How can a small protein grip a surface crowded with arginines? These side chains are long, flexible and positively charged, and covering them means displacing the water around them. This is the problem posed by a site on dTTP/UTP pyrophosphatase from Mycoplasmatota, where arginines project from both helices and strands.

The target sequence is: MKDNLKIILGSKSPRRRELLTQMGYKFSTEPIEIDEAVASYENVRDYVRQIAARKGRIISQKHPDDLVICADTIVALGETIFEKPKDQEDARRMIKALAGRSHDVFTAVFLKLEEQEKTFIVRTRVEIDSMTDDEIEAYVSTDEPYDKAGAYAIQGQFGKYIKGIRGDYYNVMGLPICRLHREIEKFFGE

The starting design, an 89-residue minibinder, is: SEEAEKEAKLQRQLEQARQIFQFYQDYYEIIIAIGDAKLAEIYVEFLKSDIEAIRKKIKSDSPEYLELMKKFYELFEKLKELYEKLKNQ

Structure prediction before any mutation:
């Protein structure tokens, strides 16, 4: 990677900023919101890929000489997508659906510099313990669920209900930094 | 027509399966670069699960489907071989 290369992180997520900083990069952030409606997708992987790429292409038009990194994360139970809950009732519904089961977290990451573009996806499986109705109510009554896909944070209060993961922990936080490191190497021929 | 609808459904299903294949093809290359046996093991299990789901969902004798499934099983064998190699380092 060039020493003078500017990196633009197209994300509002504090967690993605923390993770990219942890990788040792200096970067600017440029938050972006797009129409969440995806008119047509083949499956949950395709859905998250399209969102990340759409955000990334918009930012790349403004920054053609910079490395643009965008990402999007979903919680998936089979083909059912869980995004951020709208309110407490929605959070309750999500946690009740996920409790006592395993689900997948998919993060899509878009990379672009000049004419070179790539979008890749990382899958991680998360197993959540059984939860009583009282435990669910206690959790959704905190402030933690409301800016997280699937209404939970693996790194937060919900962590005591997570029996384990198969895959990348940072992927669940929203940026798969191990895979991203290797993809950046490939992107620059290193 | 009913025949046209069945063919259109098959083509959508095949496109979905091809996207899943590409996902695992890309990951195979990354696992080689990382050299992590546990990651290889996890992705053997993920690929096996997706192969079974595809087989249950798509009921076809079309040459296109059969060739795609052959590619899936070849990648599955390659990924298992990669896991065994990494496990024994």
């Amino acid at each position: 990677m060039k020493d003078n290369l500017k990196i633009i992180l197209g994300s509002k997520s504090p967690r993605r900023r923390e993770l990219l900083t942890q990788m040792g990069y200096k970067f600017s952030t440029e938050p972006i919101e797009i129409d969440e409606a995806v008119a047509s997708y083949e499956n949950v992987r395709d859905y998250v890929r399209q969102i990340a790429a759409r955000k990334g292409r918009i930012i790349s038009q403004k920054h053609p000489d910079d490395l643009v990194i965008c990402a999007d994360t979903i919680v998936a139970l089979g083909e059912t997508i869980f995004e951020k809950p709208k309110d407490q009732e929605d959070a309750r519904r999500m946690i009740k659906a996920l409790a006592g089961r395993s689900h997948d977290v998919f993060t899509a990451v878009f990379l672009k510099l000049e004419e070179q573009e790539k979008t890749f996806i990382v899958r991680t499986r998360v197993e959540i313990d059984s939860m009583t109705d009282d435990e669910i109510e206690a959790y959704v009554s905190t402030d933690e669920p409301y800016d997280k896909a699937g209404a939970y944070a693996i790194q937060g209060q919900f962590g005591k209900y997570i029996k384990g993961i198969r895959g990348d922990y940072y992927n669940v936080m929203g940026l798969p930094i191990c895979r991203l490191h290797r993809e950046i190497e490939k992107f620059f021929g290193e | 027509s009913e025949e046209a609808e069945k063919e259109a459904k098959l083509q959508r299903q095949l496109e979905q399966a091809r996207q899943i294949f590409q996902f695992y093809q890309d990951y195979y290359e990354i696992i080689i670069a990382i050299g992590d046996a546990k990651l290889a093991e996890i992705y053997v299990e993920f690929l096996k699960s997706d192969i079974e789901a595809i087989r249950k969902k798509i009921k076809s004798d079309s040459p296109e489907y059969l060739e795609l499934m052959k590619k899936f099983y070849e990648l599955f064998e390659k990924l298992k071989e990669l896991y065994e190699k990494l496990k024994n380092q």

All structures and binding outcomes here are computed, with none measured. The binder meets the target through its first and second helices. Each variant makes one substitution in the running best, which is initially the starting design.

What does E15Q do to a glutamate on the binder's first helix that only grazes target Glu42? Predicted binding is essentially unchanged, and the starting design stays. Gln15 makes no consistent contact with the target, so the position is probably too peripheral for its charge to matter.

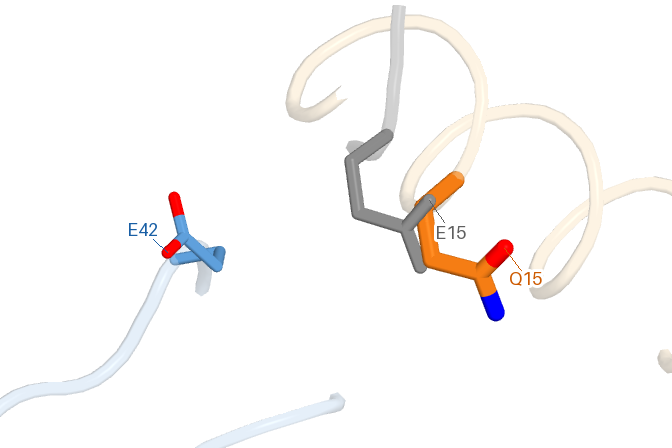
E15Q is shown near target Glu42, with the old side chain in gray, the new one in orange and the target in blue. The close-ups each come from a single predicted structure, whose polar contacts are dashed; the text follows the consensus of the predictions, so the two can differ.

Binder Ile42, on the second helix, rests against target Arg166. How does I42K fare? Predicted affinity falls sharply, and the variant cannot be placed reliably on the target. A likely reason is that lysine gives up compact nonpolar packing while bringing a positive charge close to the arginine.

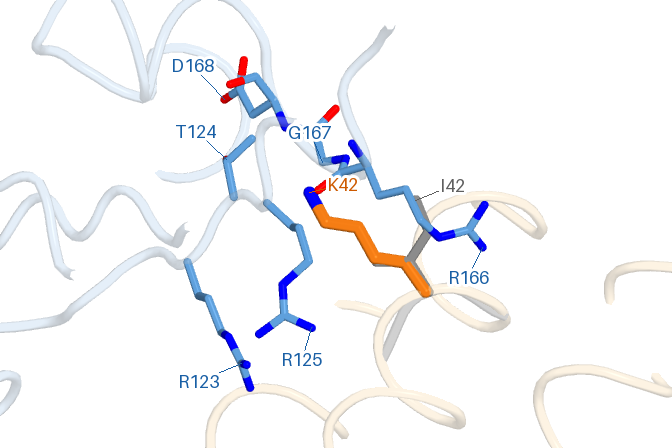
I42K is overlaid on the earlier pose, near target Arg123, Arg125 and Arg166.

What follows from I30Y, where the first-helix isoleucine lies against target Arg179 and Glu183? Predicted binding is improved, and this variant becomes the running best. Tyr30 contacts Arg179 and Arg182 on a target helix. Its broad ring may suit them better than isoleucine does, since aromatic faces can lie along an arginine's carbon chain or its flat guanidinium group.

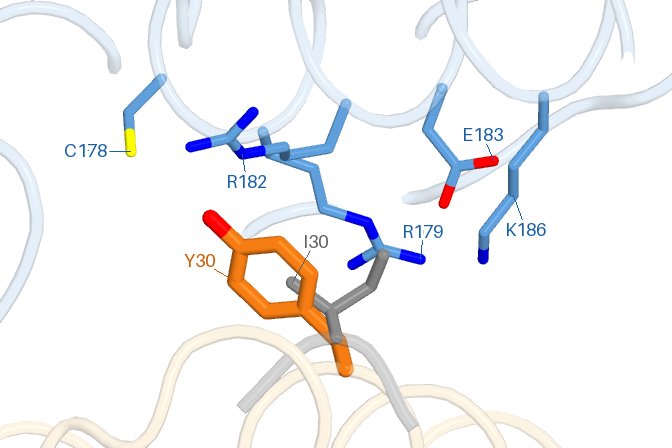
I30Y appears with target Cys178, Arg179, Arg182, Glu183 and Lys186.

With Tyr30 in place, what happens when I42Q makes the side chain against target Arg166 polar but neutral? The variant is a much poorer predicted binder, with no dependable binding geometry. Glutamine carries no charge, so repulsion cannot be the whole explanation at this position. The loss of nonpolar packing would account for both glutamine and lysine.

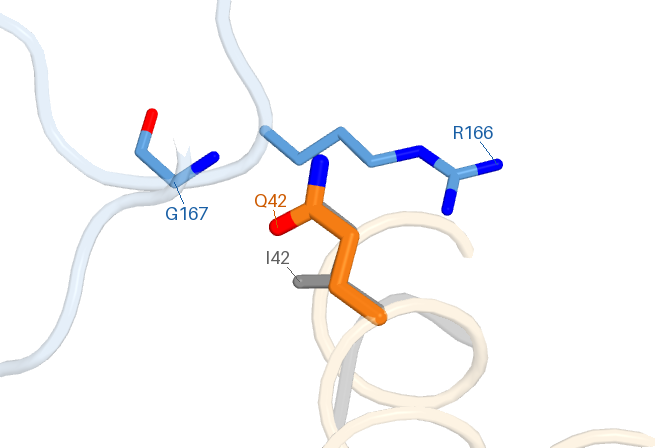
I42Q is shown beside target Arg166 and Gly167.

And what of I42E, which puts an acid where the same isoleucine touches target Arg166? Predicted affinity again falls steeply, so Ile42 stays. No trustworthy arrangement of the complex emerges, despite the opportunity for a salt bridge. Positive, neutral and negative replacements all fare badly, which suggests that the hydrophobic surface of isoleucine is what counts.

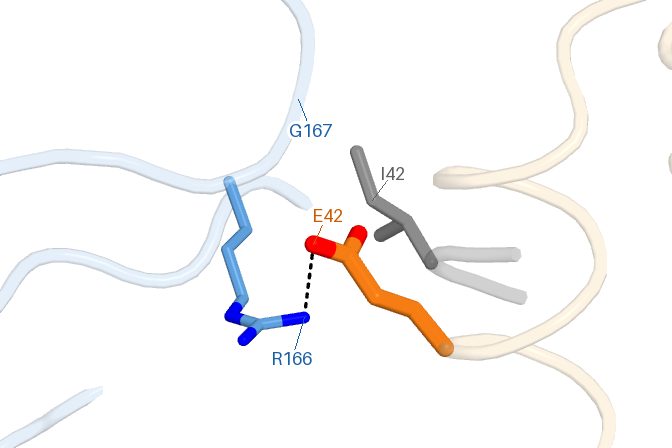
Target Arg166 and Gly167 are drawn around I42E.

Tyr43, on the binder's second helix, forms a hydrogen bond to the backbone of target Arg123. What is the effect of Y43F? The substitution is predicted to destabilize the complex and is not kept. The binder's placement becomes uncertain. Because phenylalanine differs only in lacking the hydroxyl, that group's bond to the target strand probably helps to position the helix.

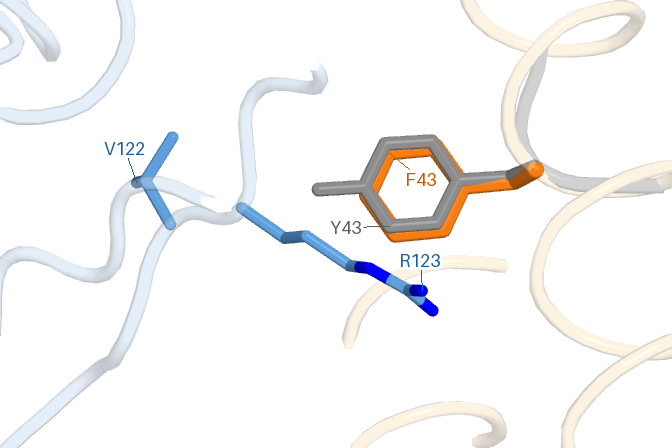
Y43F is superimposed on the earlier pose beside target Val122 and Arg123.

How does the design respond to Y27H, at a first-helix tyrosine that contacts target Val122 and Arg179? Predicted binding stays about the same, and the running best keeps Tyr27. However, the binder is modelled in a different pose, with His27 against the target's Ile34. The tie therefore says little about whether histidine could do the tyrosine's job in the original arrangement.

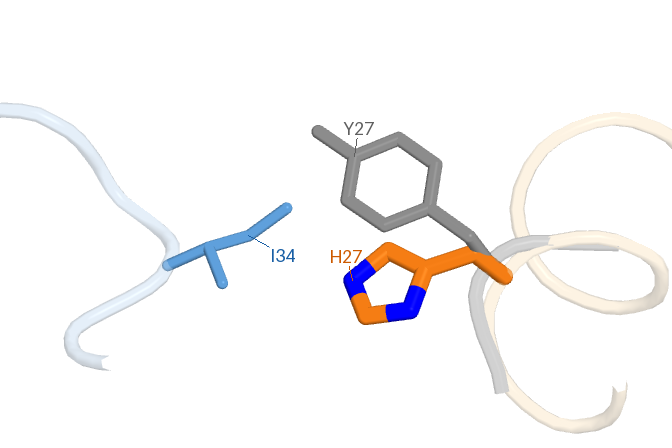
Y27H is shown near target Ile34, with the old binder laid onto the new pose.

Asp50, on the binder's second helix, forms salt bridges with target Arg45 and Arg123. What comes of D50Y? Predicted binding is greatly reduced, and no clear docking arrangement remains. Tyrosine can lie against arginines, but it cannot balance their charge, and its ring may be too bulky for the space that aspartate occupies.

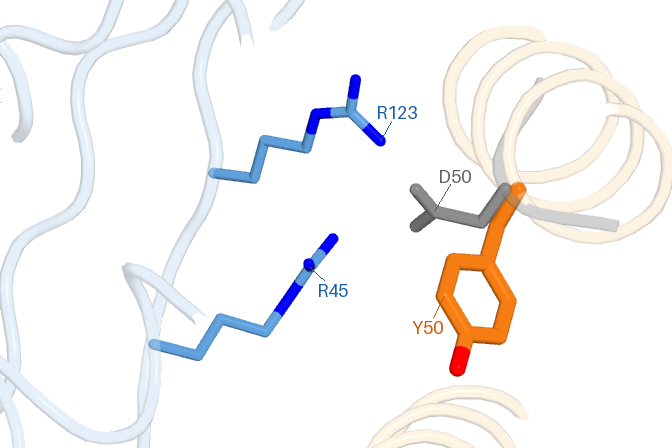
D50Y is laid onto the earlier pose with target Arg45 and Arg123.

What if Y43E places a carboxylate where the binder's tyrosine bonds to the backbone of target Arg123? This variant is a far poorer predicted binder, and its contacts cannot be assigned with confidence. Glutamate lacks the ring as well as the hydroxyl. The loss is larger than with phenylalanine, suggesting that the ring also contributes or that a charge is unwelcome here.

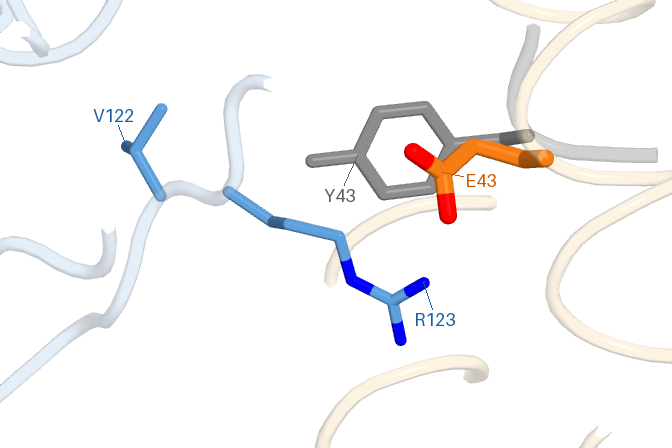
Y43E appears next to target Val122 and Arg123.

How does a small polar side chain, introduced by D50S, compare with the aspartate paired to target Arg45 and Arg123? Predicted affinity falls a long way, leaving the binding mode unresolved. Serine is unlikely to crowd anything, so bulk alone cannot explain this position's sensitivity. The missing salt bridges are the more likely cause.

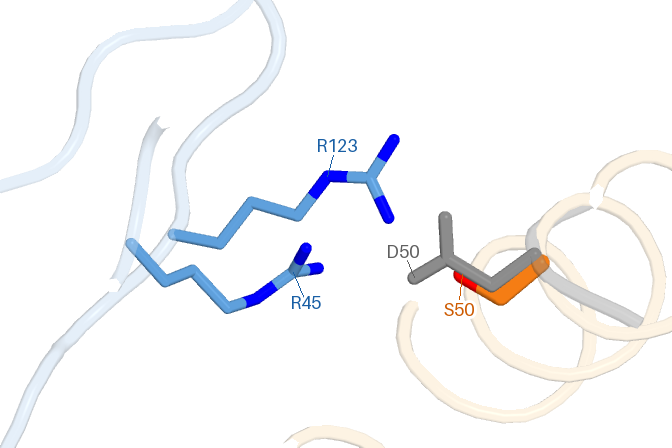
D50S is overlaid on the earlier pose near target Arg45 and Arg123.

In the running best, first-helix Phe23 sits against target Arg45 and Ile121. What does F23Q change? Predicted binding is about level, so the substitution is not carried forward. Gln23 still touches Ile121. Elsewhere, binder Gln16 meets target Asp46, while binder Tyr27 and Lys57 gain hydrogen bonds to the backbones of target Ile121 and Glu42, respectively. These gains may offset whatever the ring provides.

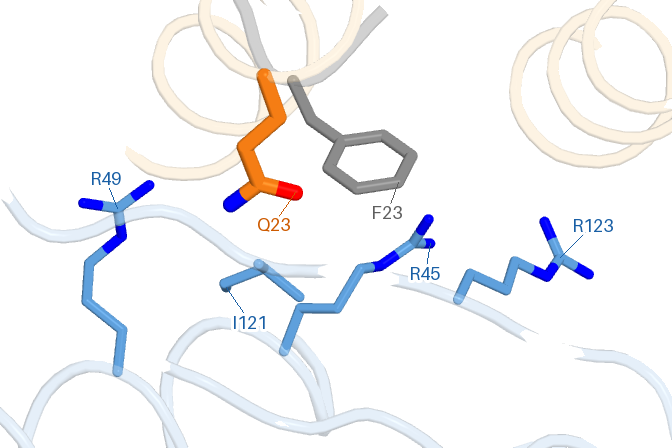
F23Q is shown among target Arg45, Arg49, Ile121 and Arg123.

What happens when F23D swaps that same ring, against target Arg45 and Ile121, for a short acid? Predicted affinity rises markedly, and Asp23 joins Tyr30 in the running best. The aspartate forms a salt bridge with target Arg49. Along the same helix, binder Arg12 pairs with target Glu42, and binder Gln16 and Gln19 settle against target Asp46 and Arg49, respectively. Since neutral glutamine brings no gain, the negative charge probably matters, perhaps by seating this stretch of helix more closely.

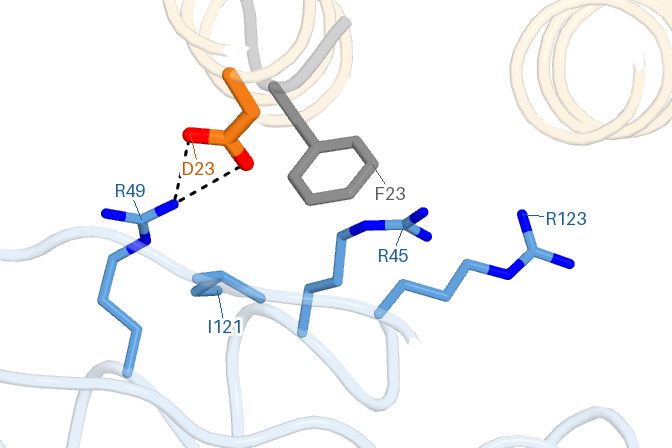
Target Arg45, Arg49, Ile121 and Arg123 surround F23D.

D50E lengthens the binder acid that bridges target Arg45 and Arg123 by one methylene group. How does the complex respond? The substitution is predicted to destabilize it severely, and Asp50 stays. The variant has no well-defined position on the target. With charge preserved, the result points to geometry: these arginines seem to need the carboxylate at aspartate's shorter reach.

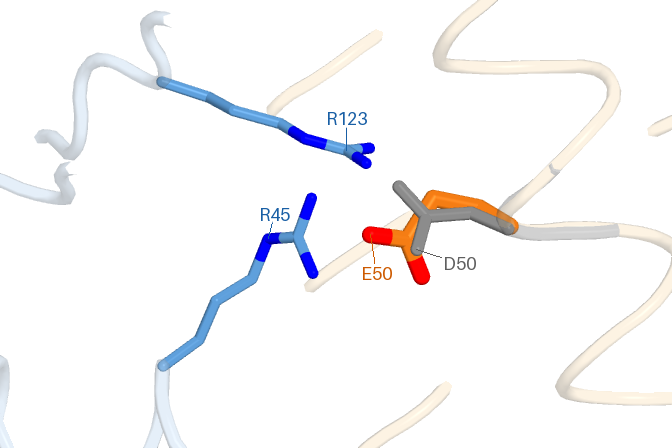
D50E is superimposed on the earlier pose beside target Arg45 and Arg123.

First-helix Asp26 has a salt bridge to target Lys118 in the running best. Where does D26L lead? Predicted binding is strongly reduced, and the aspartate is retained. Leu26 only brushes target Lys118 and Arg179, so the variant appears to surrender a charge pair and receive little packing in return.

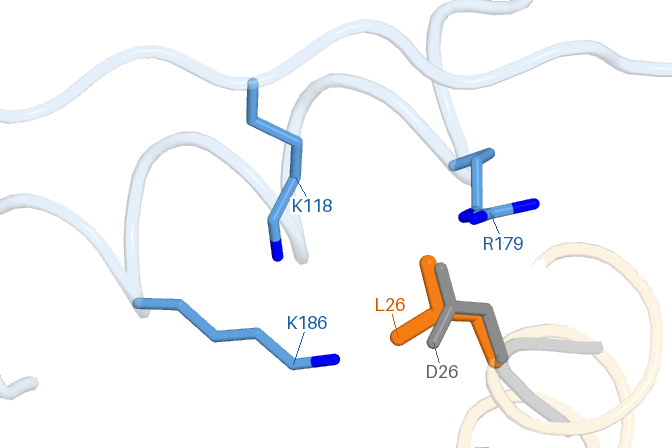
D26L is drawn with target Lys118, Arg179 and Lys186.

What is the result of F46E, where the second-helix phenylalanine lies across target Arg123 and Arg125? The variant is a much poorer predicted binder, with no reliable docked structure. The ring probably offers a broad surface for these strand arginines to rest on, which glutamate cannot supply even though its charge is complementary.

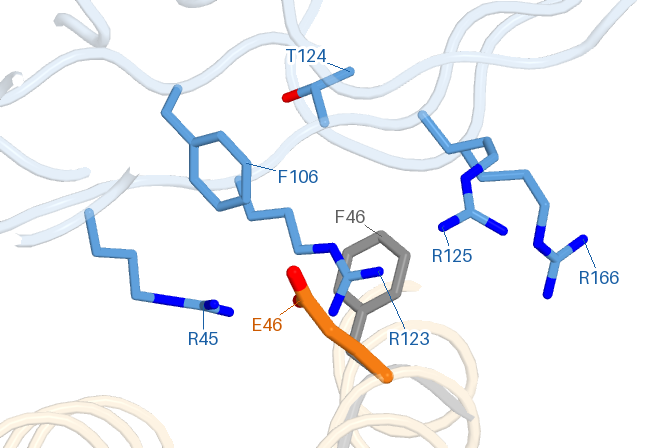
F46E is laid onto the earlier pose near target Phe106, Arg123, Arg125 and Arg166.

Binder Asp23 now pairs with target Arg49. What happens when D23Y returns an aromatic ring to this position? Predicted affinity falls heavily, so Asp23 stays. Tyr23 contacts target Arg45 and Ile121, as phenylalanine does. Binder Asp26 gains a salt bridge to target Arg179, but binder Gln16, Gln19 and Tyr30 lose their respective contacts with target Asp46, Arg49 and Cys178. This supports the idea that an acid here helps to seat the first helix.

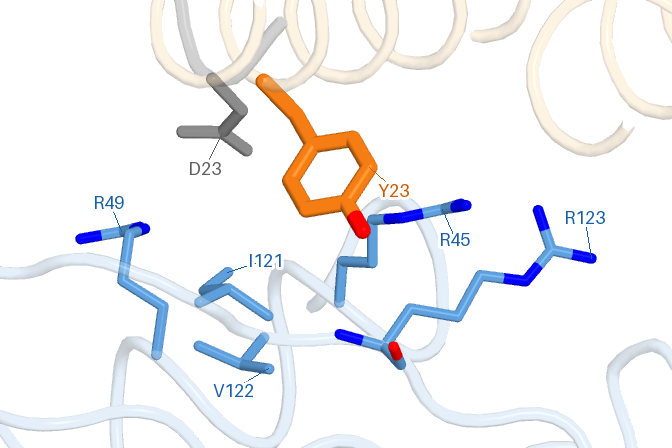
D23Y is shown with target Arg45, Arg49, Ile121 and Arg123.

How does Y27D fare, exchanging the first-helix ring against target Val122 and Arg179 for an acid? It is predicted to stabilize the complex, and the variant becomes the running best. Asp27 forms a salt bridge with target Arg179. Target Arg45 also gains packing from binder Ile20, a salt bridge from Asp23 and a hydrogen bond from Tyr24. The benefit may come both from the new charge pair and from a closer fit around the smaller side chain.

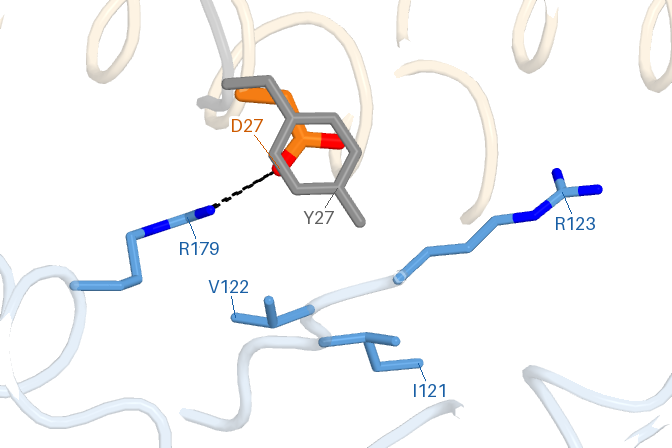
Y27D appears beside target Ile121, Val122, Arg123 and Arg179.

The best design overall combines F23D, Y27D and I30Y. It is a far better predicted binder than the start, and its interface is modelled with confidence.

Its sequence is: SEEAEKEAKLQRQLEQARQIFQDYQDDYEYIIAIGDAKLAEIYVEFLKSDIEAIRKKIKSDSPEYLELMKKFYELFEKLKELYEKLKNQ

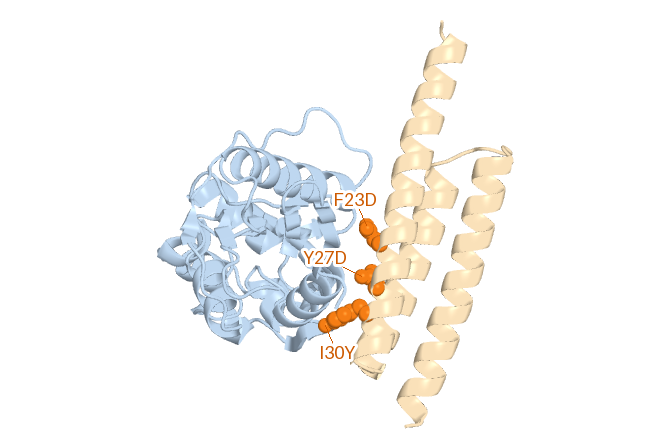
The whole final complex is shown with the target in pale blue, the binder in pale orange and the side chains from F23D, Y27D and I30Y as orange spheres.

The predictions favor a binder that meets this basic surface with acids at some positions and nonpolar packing at others. On the first helix, they favor Asp23 for target Arg45 and Arg49, Asp26 for target Lys118, and Asp27 for target Arg179, with aromatic Tyr30 lying against target Cys178, Arg179 and Arg182. Binder Arg12, Tyr24 and Lys57 add polar contacts, though no substitution tests them, while the charge at binder position 15 seems to matter little.

On the second helix, the predictions favor hydrophobic Ile42 against target Arg166, the Tyr43 hydroxyl at the backbone of target Arg123, the Phe46 ring across target Arg123 and Arg125, and short, acidic Asp50 for target Arg45 and Arg123. They argue against polar replacements at binder position 42, removing the acids at 23, 26 or 50, and even lengthening Asp50. A nearby arginine is not sufficient reason to add an acid: aspartate improves predicted binding at positions 23 and 27, whereas glutamate greatly reduces it at 42, 43 and 46.